The surface this binder covers is a β-strand and the helix lying beside it, on a sequence from a cyanobacterial (Cyanophyceae) sugar ABC transporter permease, possibly a single domain of that protein. Along the strand, polar and hydrophobic side chains alternate, while the helix sets small alanines among acidic residues and a phenylalanine.

The target sequence: MTAASAVQFTVNFNDPDFDDDERDREAQNLLRQLNDLNDLDVEAKPAVDPNPPEGSKPFLGLLVGALTAEVNFENAKALMGFLGNRLAGKSIELKVEANGRSLEVSASSQAELEAAIDAAKEFLSA

The starting design, an 89-residue minibinder: SNKKLVMEMRWTYPIEEGQKEPIALRVSLAGILFVIPIYPATAEEMEKEVQDQLNNKYKDKGYSVKVKIKKEDGFLIINIDIYKDEENN

In silico complex, binder last:
């Protein structure tokens, strides 16, 4: 059933040379592109900290430079292909969650991004 | 010697008490896919097996791999840090 087949992705733009505005812009651009992908039925939204620091204002619960996306399992590899192409050359942290399993990968160069995308695709094939 | 951390990976898999079915760990690095069946055992035994296999696979490619495996709250947690040897000037 589709509910048991959902895959959640988290992408965090963590380039140390970017300030918060640049990281936010990258995340917002990706968020818009993901929500425009009609073929993959992706639902993407800004990432929120489920356990924000005590005293945080409500809008400060949003993680700057991060987004989450949900997609059916059958579309997850295609989404990873899109992400690999779109994120080329960027420093990112990627988390993939499916069926109680998770993979977290950091990548800070093109070669490491390609490896991270390949790892995620193989993770989804299990 | 100089080693640079180039990649961090952390897998989390559910594992049941008494489970005998292996977990298929899939590692892709430098365009090479390596699949390791991890048969449930002590964390130390699984860690040594994965460590040995990954080191053997990637030592001639200039990578060093550090593996940590633990069992926690019904999960198997596999951390793999990948270092690339840098040439000294």
């Amino acid at each position: 059933m589709t509910a048991a087949s959902a895959v959640q992705f988290t992408v965090n733009f963590n380039d140390p040379d970017f300030d918060d505005d640049e990281r936010d812009r990258e995340a917002q651009n990706l968020l818009r592109q993901l929500n425009d992908l009609n073929d993959l039925d992706v639902e993407a939204k800004p990432a929120v900290d489920p356990n924000p620091p005590e005293g945080s204002k409500p809008f400060l619960g949003l993680l700057v430079g991060a987004l989450t996306a949900e997609v059916n399992f059958e579309n997850a590899k295609a989404l990873m292909g899109f992400l690999g192409n779109r994120l080329a050359g960027k420093s990112i942290e990627l988390k993939v969650e499916a069926n109680g399993r998770s993979l977290e990968v950091s990548a800070s160069s093109q070669a490491e991004l390609e490896a991270a995308i390949d790892a995620a695709k193989e993770f989804l094939s299990a | 010697s100089n080693k640079k951390l180039v990649m961090e990976m952390r897998w989390t898999y559910p594992i049941e008490e008494g489970q005998k079915e292996p977990i298929a760990l899939r590692v892709s690095l430098a365009g090479i896919l390596f699949v390791i069946p991890i048969y449930p055992a002590t964390a130390e035994e699984m860690e040594k097996e994965v460590q040995d296999q990954l080191n053997n696979k990637y030592k001639d490619k200039g990578y060093s791999v550090k593996v940590k495996i633990k069992k926690e709250d019904g999960f198997l947690i596999i951390n793999i840090d990948i270092y690339k040897d840098e040439e000294n000037n």

All the structures and binding effects here are computed, and none is measured. Each variant makes one or two swaps in the current lead, the best binder so far, and is compared with it.

What does V6L/R10G do to the starting design? It is predicted to diminish binding. Both swaps lie in the binder's first strand, where one enlarges a valine and the other removes a charged side chain. Neither design settles into a reliable placement on the target, so contacts cannot explain the loss.

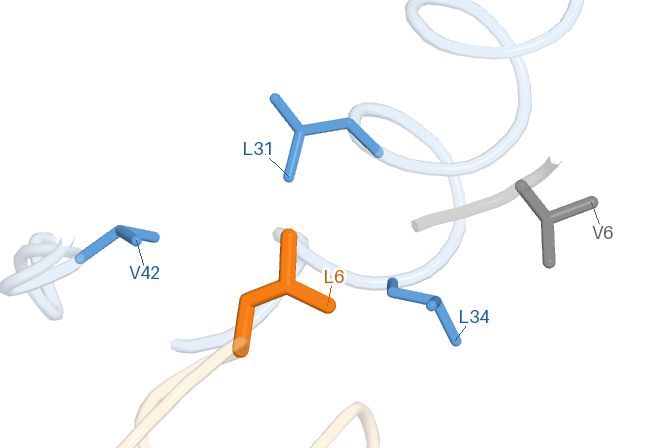
V6L near target L31, L34 and V42, with the old binder laid onto the new pose, the old side chain gray, the new one orange and target residues blue. Only one of the repeated predictions is pictured each time, with dashes for its possible hydrogen bonds; the discussion ignores those that don't recur across predictions.

How about R10L on its own? This too is predicted to diminish binding. Leucine generally suits a strand better than glycine does, but the binder's placement remains uncertain, and the start stays the current lead.

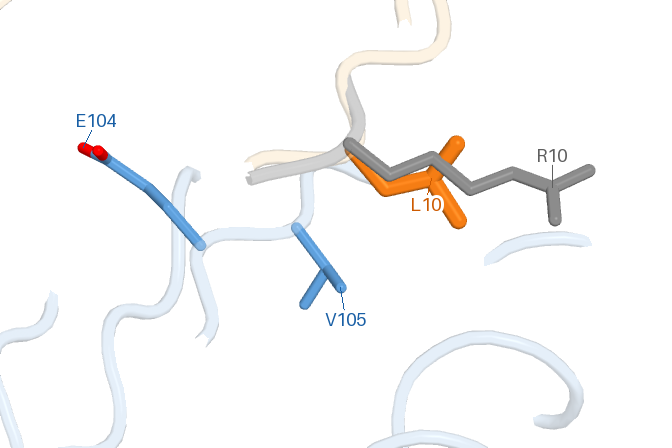
R10L beside target E104 and V105, with the old binder laid onto the new pose.

What happens with M7H, on the same strand? Predicted binding diminishes. A flexible, hydrophobic methionine becomes a more polar ring, though without a dependable complex there is no telling what either touches.

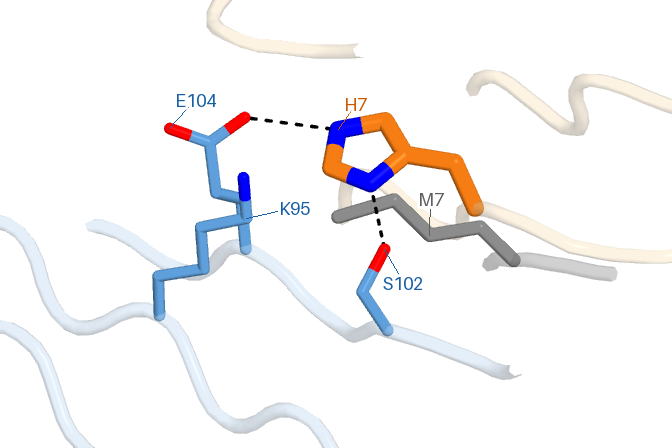
M7H with target K95, S102 and E104, the old binder overlaid on the new pose.

How does the pair R10L/P14A fare? It is expected to diminish binding. Alanine frees the backbone that proline constrains further along the first strand, but the binder still finds no clear seat, and both swaps are dropped.

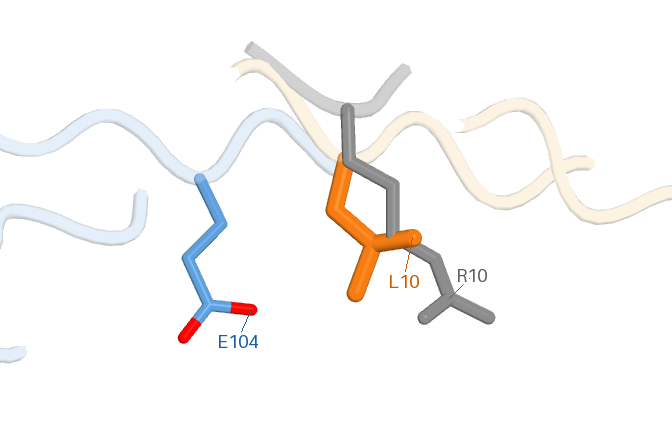
R10L shown with target E104.

What comes of M9H/R10Y? These swaps are predicted to diminish binding. They put rings at neighboring positions, which point to opposite faces of the binder's first strand. Again, the modelled complex is too uncertain to supply a reason.

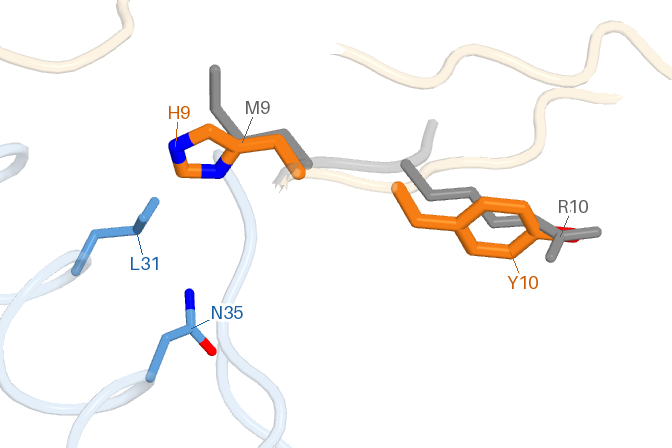
M9H/R10Y with target L31 and N35, the old binder overlaid on the new pose.

What about R26P/S28A, in the second strand and the loop after it? The pair is predicted to boost binding greatly, and it becomes the current lead. The binder now has a well-defined position, with its P26 against target E122 and F123 and its A28 against target A115 and A119. Compact, nonpolar side chains plausibly suit this alanine-rich helix, although the two swaps arrive together and neither can claim the gain alone.

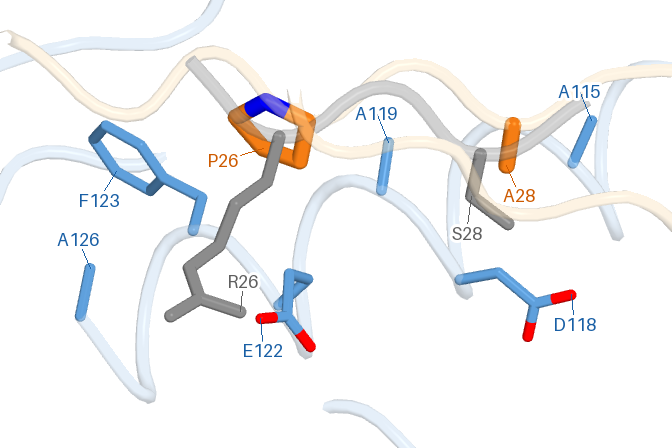
R26P/S28A with target A115, D118, A119, E122, F123 and A126.

Does N55T matter? It leaves predicted binding about the same. This position in the binder's first helix makes no lasting contact with the target as either asparagine or threonine. Elsewhere, binder W11 picks up target A119 to no evident benefit, and the swap is not kept.

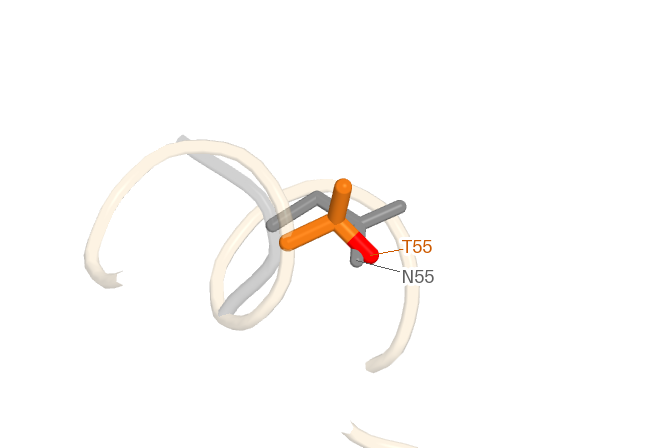
N55T, with no target residue close enough to draw.

What does E8Y do in the first strand? It is predicted to boost binding and is carried forward. Binder E8 already forms a backbone-to-backbone hydrogen bond with target S106. Tyrosine preserves that pairing, adds further hydrogen bonding to S106, rests against both S106 and target E93, and hydrogen-bonds to E93. Replacing a negative charge near a target glutamate with a hydrogen-bond donor is a likely advantage, even though binder V6 loses touch with target E112.

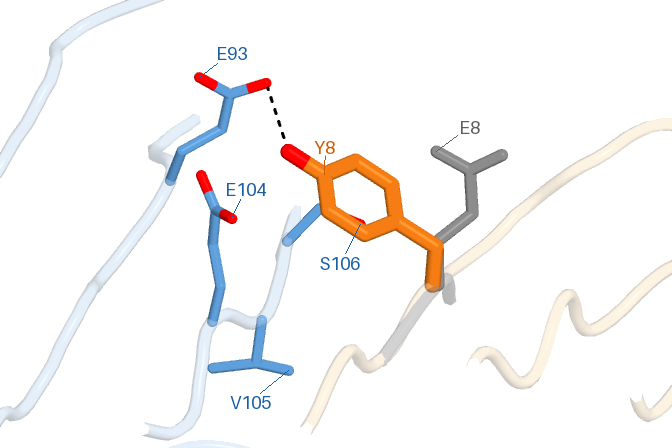
E8Y with target E93, E104, V105 and S106.

How does the current lead respond to M9K/P14F? Predicted binding diminishes sharply. Before the swaps, binder M9 lies against target V105, and binder P14 against target G100 and R101. Afterward, the binder cannot be placed reliably at all. A charge facing a valine could be costly, as could a bulky ring in place of proline, but this variant does not separate the two.

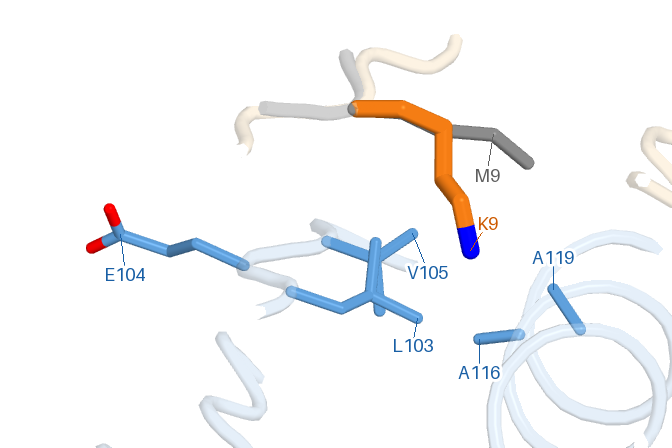
M9K with target L103, E104, V105, A116 and A119, the variant laid onto the earlier design's pose.

What is the effect of M7V/P26K? It is predicted to diminish binding greatly. Binder M7 spans target V105, E112, A115 and A116, whereas the shorter valine reaches only E112. Binder K26 forms a salt bridge with target E122 but gives up proline's contact with F123. Binder W11 also loses F123, and binder V35 loses E122. The new charge pair apparently cannot make up for so much lost packing.

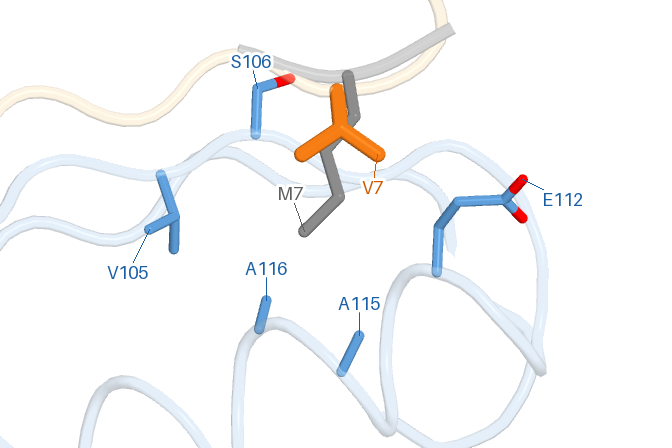
M7V with target V105, S106, E112, A115 and A116.

And V65L, in the binder's fourth strand? This swap is predicted to boost binding and joins the current lead. Neither valine nor leucine holds a contact with the target here, yet binder V6 regains target E112, and binder A28 now sits against target D118 and A119 as well as A115. Leucine may adjust the binder's own packing and so shift its binding face, but that explanation is indirect.

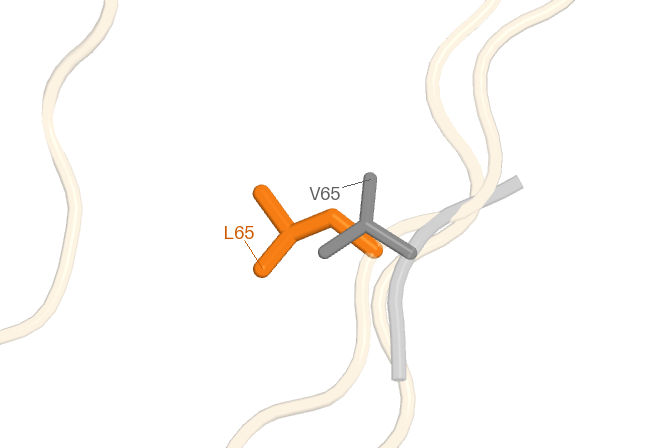
V65L, with no target residue near enough to show.

What does M7K change? It diminishes predicted binding, so methionine stays. Lysine makes a salt bridge with target E112, hydrogen-bonds to S108 and touches S106 and A107, but it abandons target V105, A115 and A116. Several contacts elsewhere slip too, including binder A28 with target D118. Lysine has the length that valine lacks, which suggests that this spot calls for hydrophobic character as well as reach.

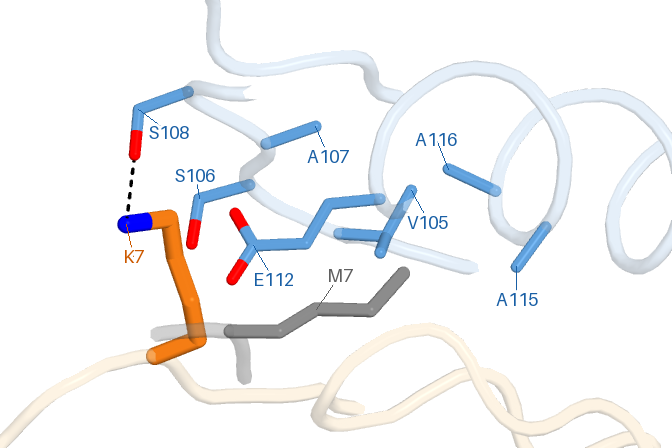
M7K with target V105, S106, A107, S108, E112, A115 and A116.

How does A28T/L29P play out in the loop? The variant is predicted to diminish binding. Binder T28 keeps target A115 and A119 and hydrogen-bonds to the A115 backbone, but loses D118. Proline at 29 drops leucine's faint brush with A115, and binder P26 parts from target F123. Either extra bulk or a stiffer loop could disturb the fit against the helix.

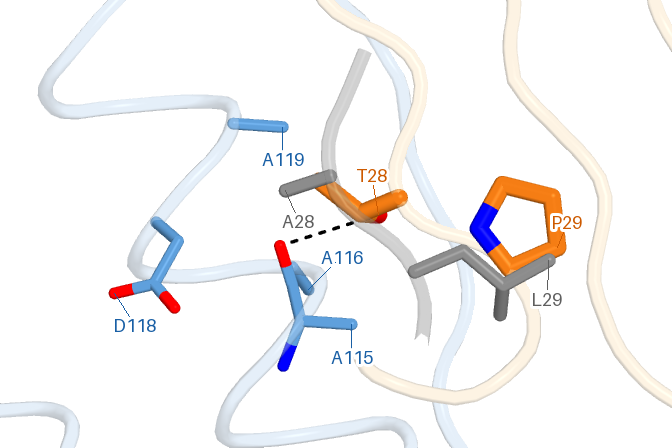
A28T/L29P with target A115, A116, D118 and A119.

Where does Y8I/P26K land? Behind the current lead, with predicted binding diminished. Isoleucine maintains the backbone hydrogen bonding to target S106, but loses tyrosine's hydrogen bond to E93 and its packing against E93, V105 and S106. Binder K26 touches target E122 without F123, while binder A28 and V35 lose target A115 and E122, respectively. The missing ring is a plausible cause, though it is not tested alone.

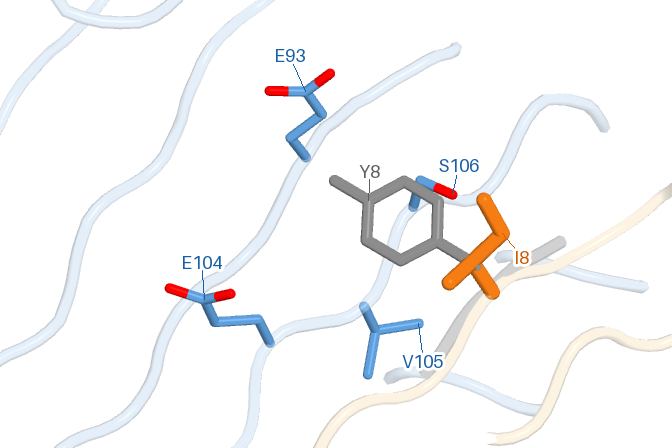
Y8I with target E93, E104, V105 and S106.

Does F75V, in the fifth strand, make a difference? Predicted binding is essentially unchanged. Binder F75 only grazes target G100, and valine has no persistent contact. New hydrogen bonds appear from binder Y8 to target E104 and from binder T12 to the backbone of target S102, but they bring no clear gain, and phenylalanine stays.

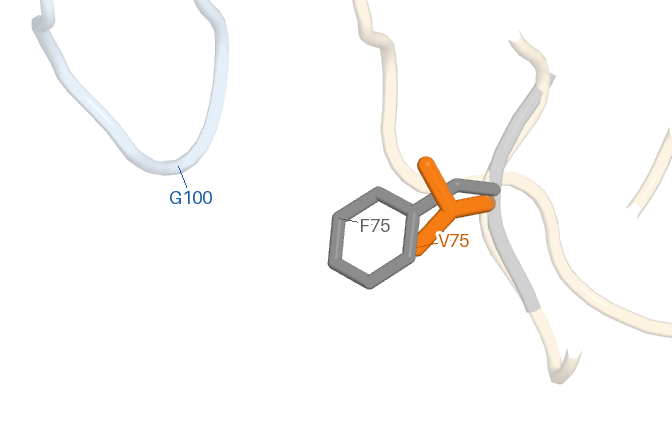
F75V shown with target G100.

What about V6M/Y8W? Binding is expected to stay about level, and the current lead stands. Methionine meets target E112 just as valine does. Tryptophan lacks tyrosine's hydrogen bond to target E93 but covers E93, E104, V105 and S106, with the backbone pairing intact. Nearby contacts are traded: binder R10 gains a salt bridge with target E104, for example, while binder M7 loses target V105 and A116. Another aromatic ring seems acceptable at position 8, at least alongside V6M.

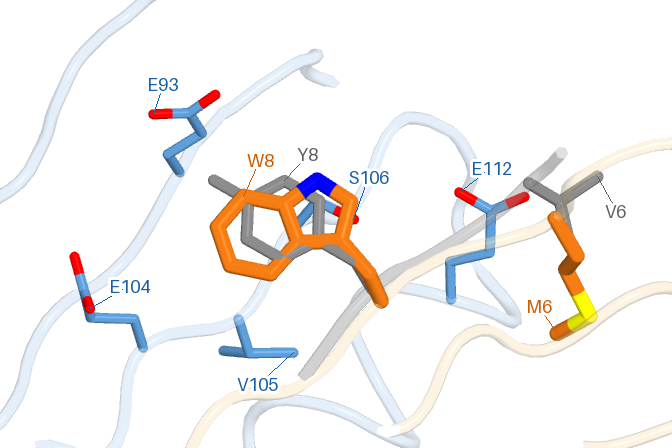
V6M/Y8W with target E93, E104, V105, S106 and E112.

What does P26K/F34P bring? It is predicted to boost binding, and both swaps enter the current lead. Binder K26 retains target E122 and loses F123, while loop position 34 has no stable target contact before or after. Binder M7, Y8 and M9 gain target S106, E104 and A119, respectively, as binder M7, P14 and A28 lose target V105, G100 and A115.

These exchanges do not clearly explain the gain. Proline might steady the loop, and lysine might suit the acidic helix. The result does suggest that the earlier P26K variants suffer from their partner swaps, or that lysine's value depends on its surroundings.

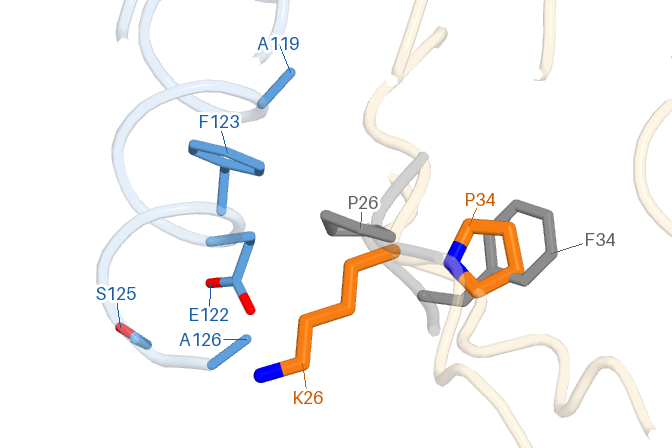
P26K/F34P with target A119, E122, F123, S125 and A126.

How does M9H/K26N compare? It is predicted to diminish binding substantially. Histidine still touches target V105 but loses methionine's contact with A119. Asparagine remains against target E122, without lysine's positive charge. A polar ring in a hydrophobic spot and a poorer charge match may both contribute.

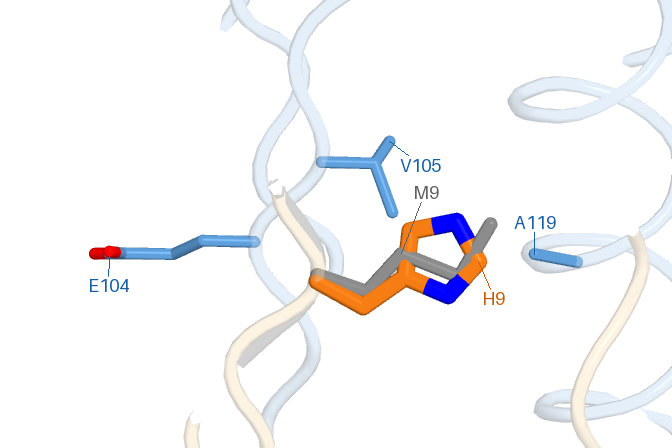
M9H with target E104, V105 and A119.

The best design overall is therefore the P26K/F34P variant, which differs from the start by E8Y/R26K/S28A/F34P/V65L. It is predicted to bind far better than the start, and its interface is modelled with confidence.

Its sequence: SNKKLVMYMRWTYPIEEGQKEPIALKVALAGILPVIPIYPATAEEMEKEVQDQLNNKYKDKGYSLKVKIKKEDGFLIINIDIYKDEENN

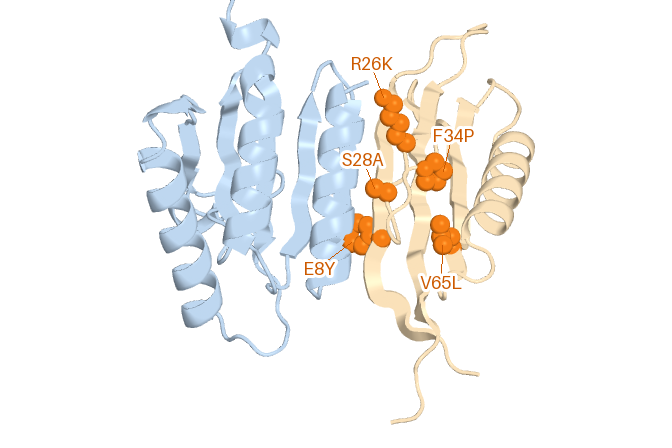
The whole final complex, with the target pale blue, the binder pale orange and the side chains that differ from the start as orange spheres.

The predictions favor a binder that pairs a strand with the target's strand while laying side chains against the adjacent helix. Binder Y8, R10 and T12 make the backbone hydrogen bonds, to target S106, E104 and S102. Position 8 does best with an aromatic ring, with tyrosine also offering a hydrogen bond to target E93, and R10 adds a salt bridge to target E104. At the ends of this strand, binder V6 meets target E112, and binder Y13 and P14 meet target R101.

The intervening positions carry the hydrophobic contact. Long, nonpolar methionine is favored at binder position 7, against target A115 and A116, and at position 9, against target V105 and A119, while binder W11 covers target L103 and F123. Along the helix, the predictions favor a small alanine at binder position 28, facing target D118 and A119, and accept proline or, alongside P34, lysine at 26, which joins binder L33 against target E122. Away from the interface, leucine is preferred to valine at 65.

The changes to avoid are those seen in variants with weaker predicted binding, bearing in mind that many come in pairs: short, polar or charged replacements for the methionines, loss of the ring at 8, and threonine with proline at 28 and 29. On this surface, a new salt bridge or hydrogen bond appears to be a poor trade when it costs hydrophobic packing.